Biochemist: Which surface does this nanobody cover on its target, a bacterial DNA polymerase beta domain protein region?

The target is: MNLPELTPAQKRLVEELCRRHFVRRLALFGSFARGEGREGSDVDLLVSFLEDREPGLLGLMALQEDLGEAFGRTVDLHTPEDLSRFFRDRVVREAVDLLGLVLR

The starting nanobody is: QVQLQESGGGLVQAGGSLRLSCAASGRTDGIQVMAWFRQTPGKEREFVAAILLRRGRELYADSVKGRLTISRGNAKNTVSLQMNVLKPDDTAVYYCAAHTVEADEPYDYWGQGTQVTVSS

The two are predicted to dock like this:
Amino acid sequence: MNLPELTPAQKRLVEELCRRHFVRRLALFGSFARGEGREGSDVDLLVSFLEDREPGLLGLMALQEDLGEAFGRTVDLHTPEDLSRFFRDRVVREAVDLLGLVLR
Amino acid sequence: QVQLQESGGGLVQAGGSLRLSCAASGRTDGIQVMAWFRQTPGKEREFVAAILLRRGRELYADSVKGRLTISRGNAKNTVSLQMNVLKPDDTAVYYCAAHTVEADEPYDYWGQGTQVTVSS
């Protein structure tokens, strides 16, 4: 299944979280990006930040939790640097950019 | 503006248990995450476990999953780390950490650490 569309309220919350946390890019990848998601699937998100604004691990966990609330699902938040070299290029290519869709 | 105090460390035999506690004081209203890290000499500090205080989600490093449990303590702004089936490899200084947002700015705070030593 594809990821259910966010309500307008959820989109506004994601936009505010991204702005407040200096997010440059937020993109969907993994099973929901491929249309292979299931009802219990986590939402895999790829995130990058404005230069010199990348949070530490705890800040990333806090953002992950807040995004999970906005999506109504468990969110697994990743940076490109967290991905193995074997998967990085593939994941970046398959990712569906959410920031351009949400922050417009 | 947040002070963290760890307690409960000590010496224990392999297979044994310990319970660590961390109490936060000061301006604690903005704490969003409390966590445990550990460090052995010559290595970087490694993540152990975290609890996301708003909804209580628990996160664990793979190396400790199933043996260590983070939970809220009985007192406000306190977290515990229940450590079971301890191994010599768990020997480290354990640090409590907290992530806050104060006036829209994030801050990380660290305790001074408590030594856990697991003898074979």

Structural biologist: Mostly a helix, running from the target's hydrophobic Leu57, Leu58 and Met61 to its acidic Glu65 and Glu69, plus Asp76 on a strand. Numbering is sequential along each chain, without an antibody scheme. All structures and binding effects here are predicted rather than measured.

Biochemist: Judge Leu53Ala+Arg55Ser in CDR2: does binding drop?

Structural biologist: No, predicted binding climbs, and this becomes the baseline, the design we edit from. Arg55 forms a salt bridge with the target's Glu65; Ser55 hydrogen-bonds to it instead, including through the backbone. A small polar residue may fit better here, but Ala53 could contribute, although neither it nor Leu53 makes steady contact.

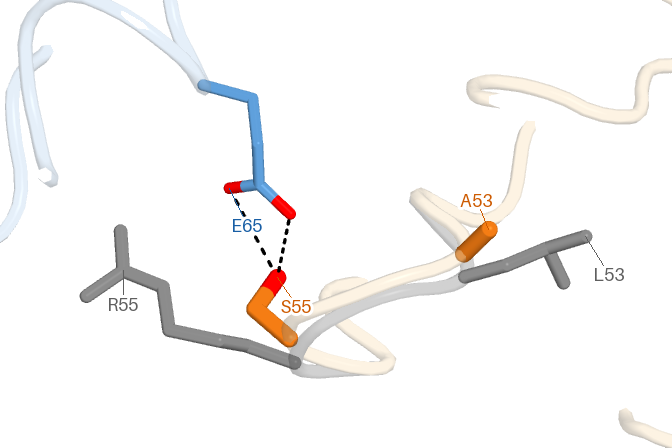
Arg55Ser+Leu53Ala near target Glu65, with the old binder laid onto the new pose, old side chains gray, new ones orange and target residues blue. The close-ups each come from a single predicted structure, whose polar contacts are dashed; the text goes by what most predictions agree on, which may be fewer bonds.

Biochemist: Characterise the outcome of Gln32Arg in CDR1.

Structural biologist: Improved predicted binding, so the edit joins the baseline. Gln32 simply rests against the target's Ala62. Arg32 keeps that contact, hydrogen-bonds to Ala62's backbone and forms salt bridges with target Glu65 and Asp66. Its long, positive side chain appears well matched to this acidic patch.

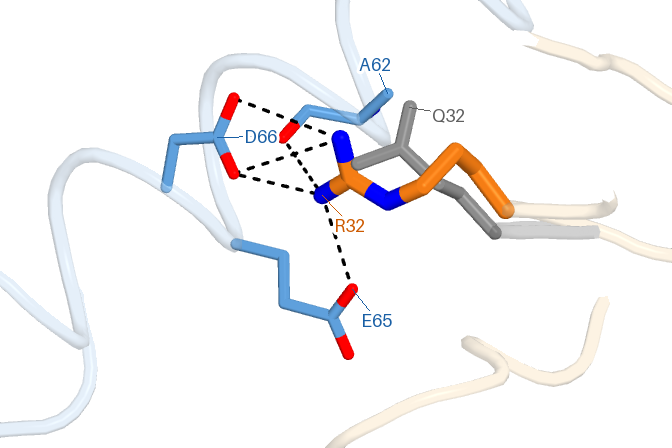
Gln32Arg beside target Ala62, Glu65 and Asp66.

Biochemist: Would Arg57Gln+Leu59Gln+Asp108Trp make a stronger or weaker binder?

Structural biologist: Much weaker, by prediction. In the baseline, CDR2's Arg57 lies against target Thr74, hydrogen-bonds to Val75's backbone and pairs with Asp76. Binder Leu59 covers target Met61, while CDR3's Asp108 grazes target Leu58. The variant cannot be placed reliably, so lost charge and packing are only plausible causes.

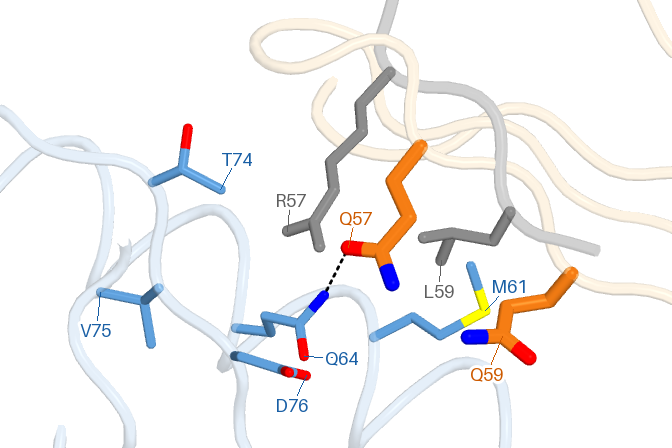
Arg57Gln+Leu59Gln with target Met61, Gln64, Thr74, Val75 and Asp76.

Biochemist: With Ala103Gly+Glu105Ile+Tyr107Ser in CDR3, does the binder hold on any differently?

Structural biologist: Yes, it is predicted to hold on better, and these edits enter the baseline. None of these positions steadily touches the target before or after, but binder Asp104 gains a salt bridge with target Arg20. The edits may together let the loop settle differently.

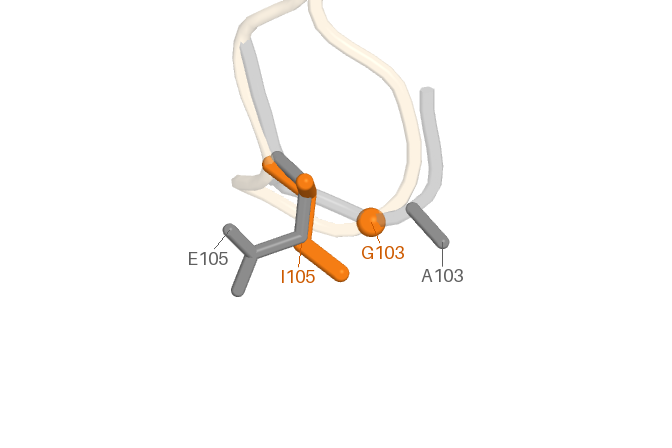
Ala103Gly+Glu105Ile, with no target residue close enough to draw.

Biochemist: Does binding drop with Arg32Gly+Ala35Gly+Ser55Leu?

Structural biologist: Yes, predicted binding drops sharply, and no dependable pose emerges. Glycine cannot reproduce Arg32's salt bridges, and leucine lacks the hydroxyl Ser55 offers target Glu65. Ala35 only brushes target Leu58, so I suspect the polar losses, though this round cannot separate them.

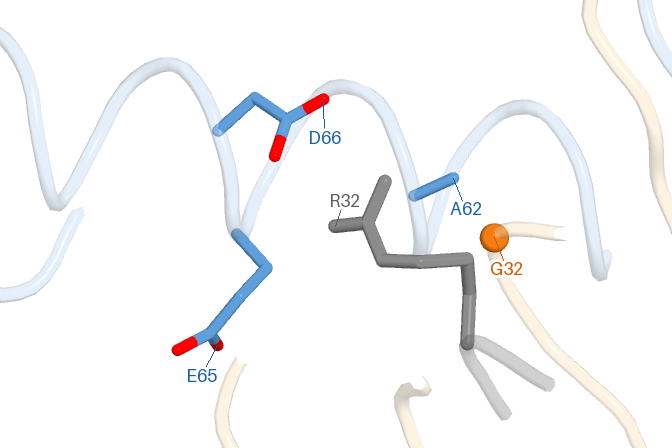
Arg32Gly with target Ala62, Glu65 and Asp66.

Biochemist: How would you characterise Ser55Arg+Pro106Val?

Structural biologist: Greatly impaired binding in the model. Of serine's contacts with target Glu65, Arg55 keeps only the backbone hydrogen bond. Binder Arg54 gains a salt bridge to that glutamate, but Asp104 loses its bridge to target Arg20. Position 106 makes no steady contact either way, though its proline may help shape CDR3.

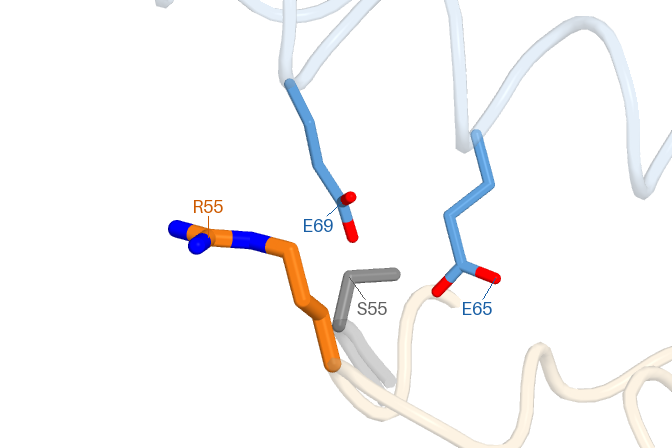
Ser55Arg near target Glu65 and Glu69.

Biochemist: Is Ala50Phe+Leu59Asp stronger or weaker?

Structural biologist: Far weaker, as computed. Both original CDR2 residues sit against target Met61. Phe50 still does, but Asp59 has no steady contact, and binder Val33 and Phe47 lose Met61 too. Extra bulk, a charge beside methionine, or both probably disrupt this hydrophobic cluster.

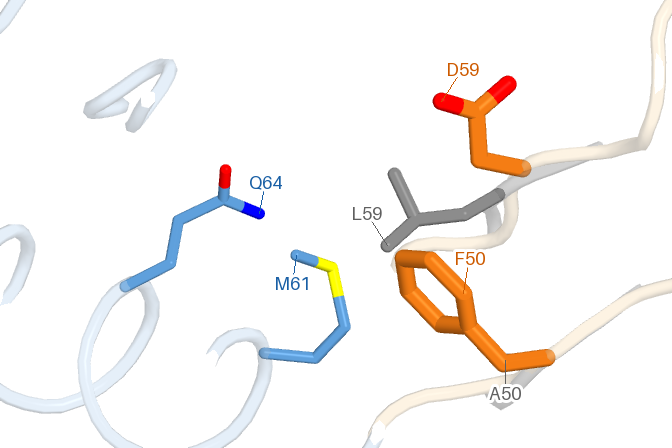
Ala50Phe+Leu59Asp with target Met61 and Gln64.

Biochemist: Does Val33Ala+Leu52Phe+Ile105Glu change the hold?

Structural biologist: Yes, it loses much of its predicted hold and has no reliable pose. In the baseline, Val33 touches target Met61 and Ala62, Leu52 touches target Met61 and Glu65, and Ile105 has no steady partner. Shrinking one neighbour of Met61 while enlarging another may spoil the fit.

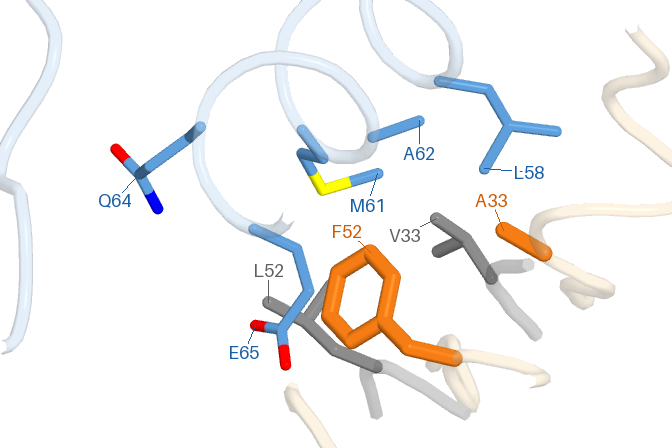
Leu52Phe+Val33Ala with target Leu58, Met61, Ala62, Gln64 and Glu65.

Biochemist: Judge Arg32Gln+Ser55Arg: does binding fall?

Structural biologist: Yes, steeply in the prediction. Gln32 merely skims target Ala62 and Asp66, without arginine's salt bridges. Arg55 pairs with target Glu65, but the hydrogen bonds from binder positions 54 and 55 disappear. Positive charge at 55 apparently cannot replace it at 32.

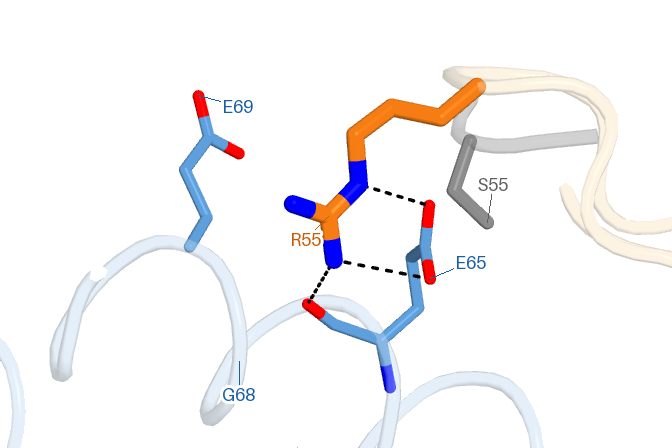
Ser55Arg with target Glu65, Gly68 and Glu69.

Biochemist: What is the outcome of Arg57Leu+His99Val+Asp108Phe?

Structural biologist: Severely impaired predicted binding, with no trustworthy pose. Leucine cannot replace Arg57's salt bridge to target Asp76, and valine may fit poorly where CDR3's His99 meets target Leu58 and Gly59. Phenylalanine also adds bulk where Asp108 hardly reaches Leu58. Their separate effects are unknown.

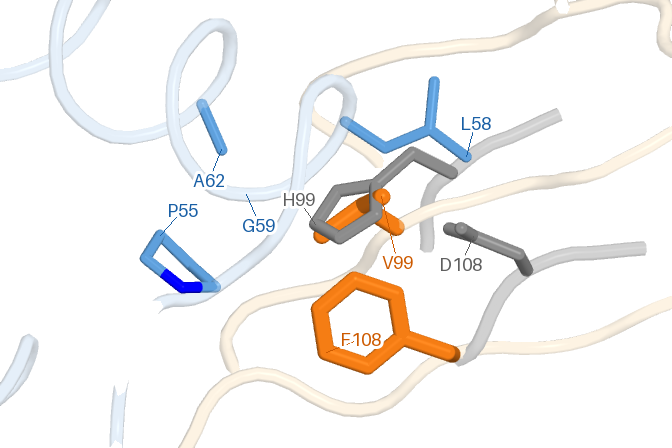
His99Val+Asp108Phe with target Pro55, Leu58, Gly59 and Ala62.

Biochemist: Would you call Gly56Arg+Arg57Lys stronger or weaker?

Structural biologist: Weaker, by prediction. Position 56 only grazes target Glu65 either way. Lys57 retains the contact with target Thr74 and the salt bridge to Asp76, but loses the hydrogen bond to Val75's backbone. Arginine's branched tip may therefore supply more than charge.

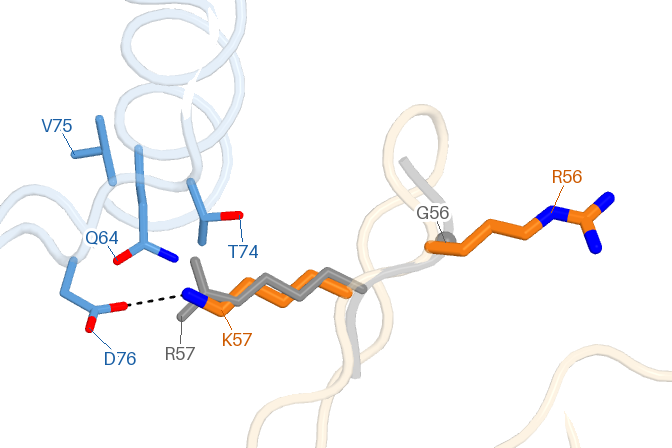
Arg57Lys+Gly56Arg with target Gln64, Thr74, Val75 and Asp76.

Biochemist: If we swap in Val33Ile, does it hold differently?

Structural biologist: Yes, the modelled hold is far weaker. Isoleucine keeps target Met61 and Ala62 and also reaches Leu58. However, binder Arg32 loses its packing and hydrogen bond with Ala62, and Ser55 no longer nestles against target Glu65. One extra methylene seems enough to displace useful contacts.

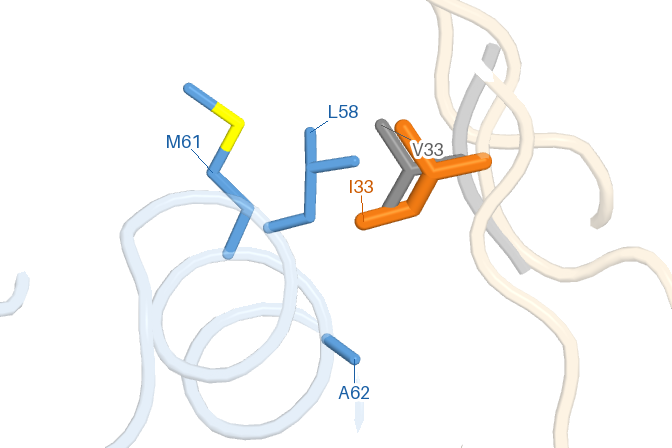
Val33Ile with target Leu58, Met61 and Ala62.

Biochemist: Does binding drop with Arg32Gln alone?

Structural biologist: Yes, predicted binding drops. Gln32 still touches target Ala62, but the hydrogen bond and salt bridges go, as does binder Ser55's packing against target Glu65. The loss is larger when Ser55Arg accompanies this edit, which suggests serine matters too.

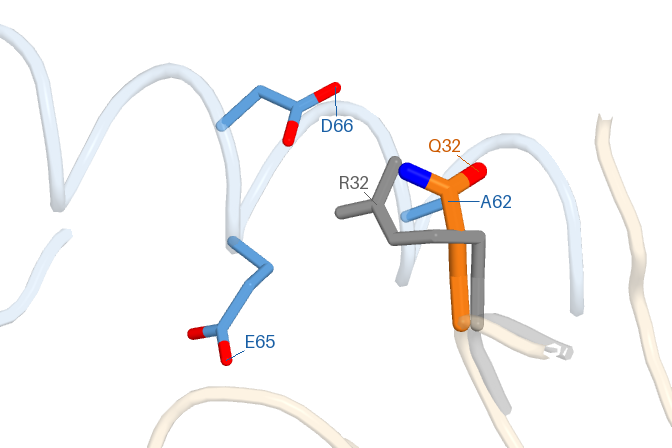
Arg32Gln with target Ala62, Glu65 and Asp66.

Biochemist: Characterise Arg57Lys+Asp104Phe.

Structural biologist: Heavily impaired binding, as modelled. Here Lys57 leaves target Thr74, Val75 and Asp76 and just brushes Gln64. Phe104 still lies against target Arg20 but cannot form aspartate's salt bridge. Losing charge pairs on both loops probably explains the decline.

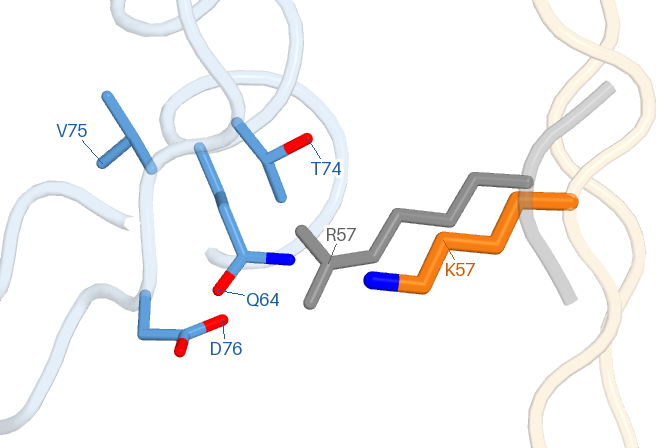
Arg57Lys with target Gln64, Thr74, Val75 and Asp76.

Biochemist: Stronger or weaker with Arg32Lys+Leu52Asn+Ala53Leu?

Structural biologist: Much weaker in the prediction. Lys32 still touches target Ala62 and pairs with Asp66, but loses the hydrogen bond and the Glu65 bridge. Polar Asn52 gives up target Met61, as does binder Phe47, and Leu53 makes no steady contact. Binder Arg54 and Ser55 lose their backbone hydrogen bonds to Glu65. New contacts, from binder Ala35 to target Leu58 and binder Arg57 to Glu65, apparently cannot compensate.

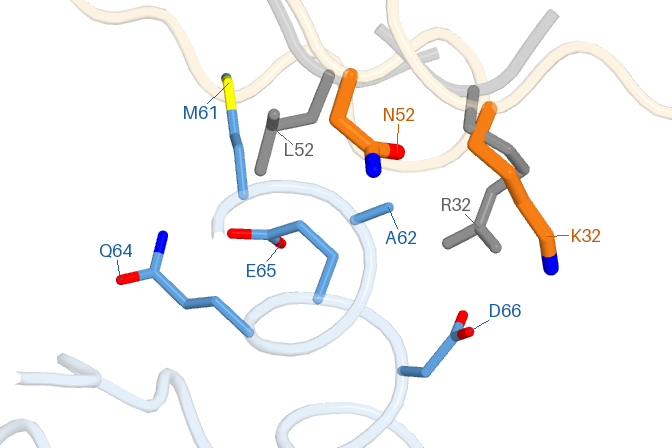
Arg32Lys+Leu52Asn with target Met61, Ala62, Gln64, Glu65 and Asp66.

Biochemist: Does Arg32Gln+Ala53Leu+Gly103Asp alter the hold?

Structural biologist: Yes, the predicted hold weakens greatly. Gln32 again keeps only its packing against target Ala62, and binder Ser55 stops packing against target Glu65. Position 53 still grazes Glu65 and 103 has no steady partner, so the contacts don't explain why this fares worse than Arg32Gln alone.

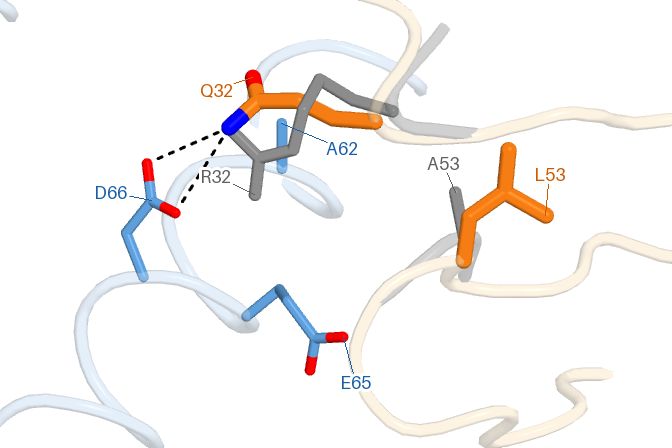
Arg32Gln+Ala53Leu with target Ala62, Glu65 and Asp66.

Biochemist: Judge Ser55Arg+Gly103Asp+Asp104Gly: does binding drop?

Structural biologist: Yes, it drops in the model. Arg55 retains only the backbone hydrogen bond to target Glu65, and Gly104 loses target Arg20. Asp103, like the glycine it replaces, finds no steady partner, so the acid seemingly cannot do the same job from next door.

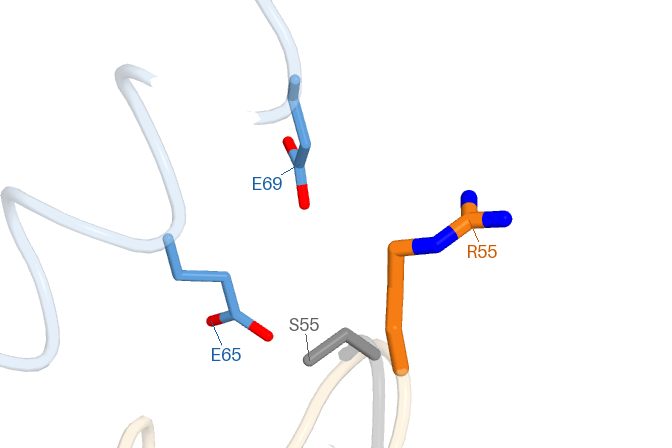
Ser55Arg beside target Glu65 and Glu69.

Biochemist: How would you describe the outcome of Leu52Lys+His99Ile?

Structural biologist: Greatly impaired predicted binding, without a credible pose. Lysine puts charge where Leu52 meets target Met61 and Glu65, and branched isoleucine replaces a flat ring against target Leu58 and Gly59. Either could disturb the packing.

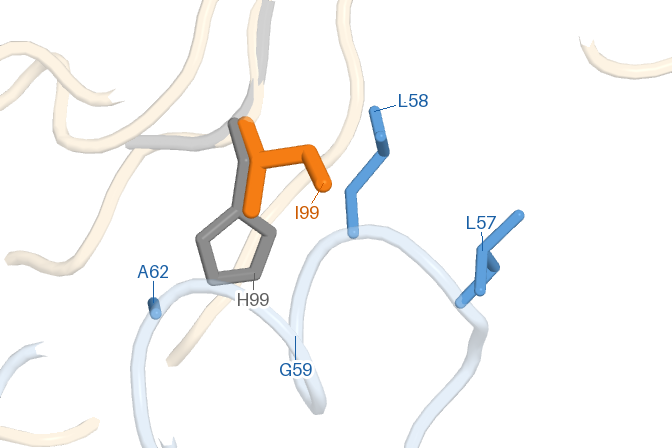
His99Ile, with the variant laid onto the earlier design's pose, near target Leu57, Leu58, Gly59 and Ala62.

Biochemist: Which design comes out best overall?

Structural biologist: The baseline from round four, carrying Gln32Arg+Leu53Ala+Arg55Ser+Ala103Gly+Glu105Ile+Tyr107Ser. It is predicted to bind far better than the start, with a confidently modelled interface.

Its sequence is: QVQLQESGGGLVQAGGSLRLSCAASGRTDGIRVMAWFRQTPGKEREFVAAILARSGRELYADSVKGRLTISRGNAKNTVSLQMNVLKPDDTAVYYCAAHTVEGDIPSDYWGQGTQVTVSS

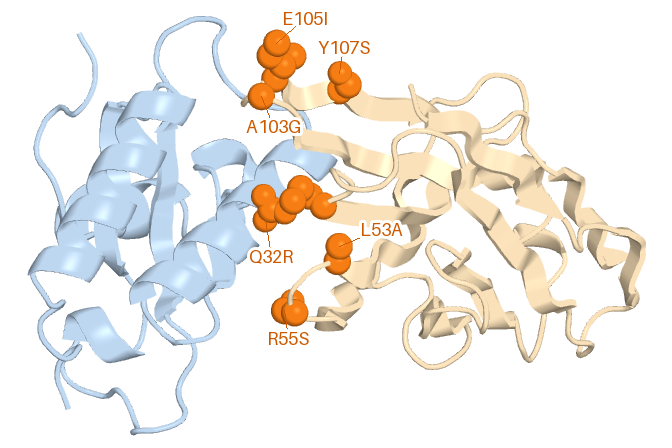
The whole final complex, with the target pale blue, the binder pale orange and side chains that differ from the start as orange spheres.

Biochemist: So what does this target want from a binder?

Structural biologist: The predictions favor a snug hydrophobic centre. The binder's Val33, Phe47, Ala50, Leu52 and Leu59 surround target Met61, while framework Phe37 and CDR3's His99 cover the target's Leu57 to Gly59.

Around that, they favor precisely placed polar groups. Binder Arg32, facing target Ala62, Glu65 and Asp66, has the clearest support. Combined edits point to small, hydrogen-bonding Ser55 at target Glu65, Arg57 at target Val75 and Asp76, and acidic Asp104 at target Arg20. Binder Arg54 pairs with target Asp66 and Glu69, though no round tests it.

They disfavor glutamine at binder position 32 and even isoleucine's modest extra bulk at 33. Less certainly, they argue against arginine at 55, replacing Arg57 even with lysine, and putting bulky or polar side chains around the target's Met61.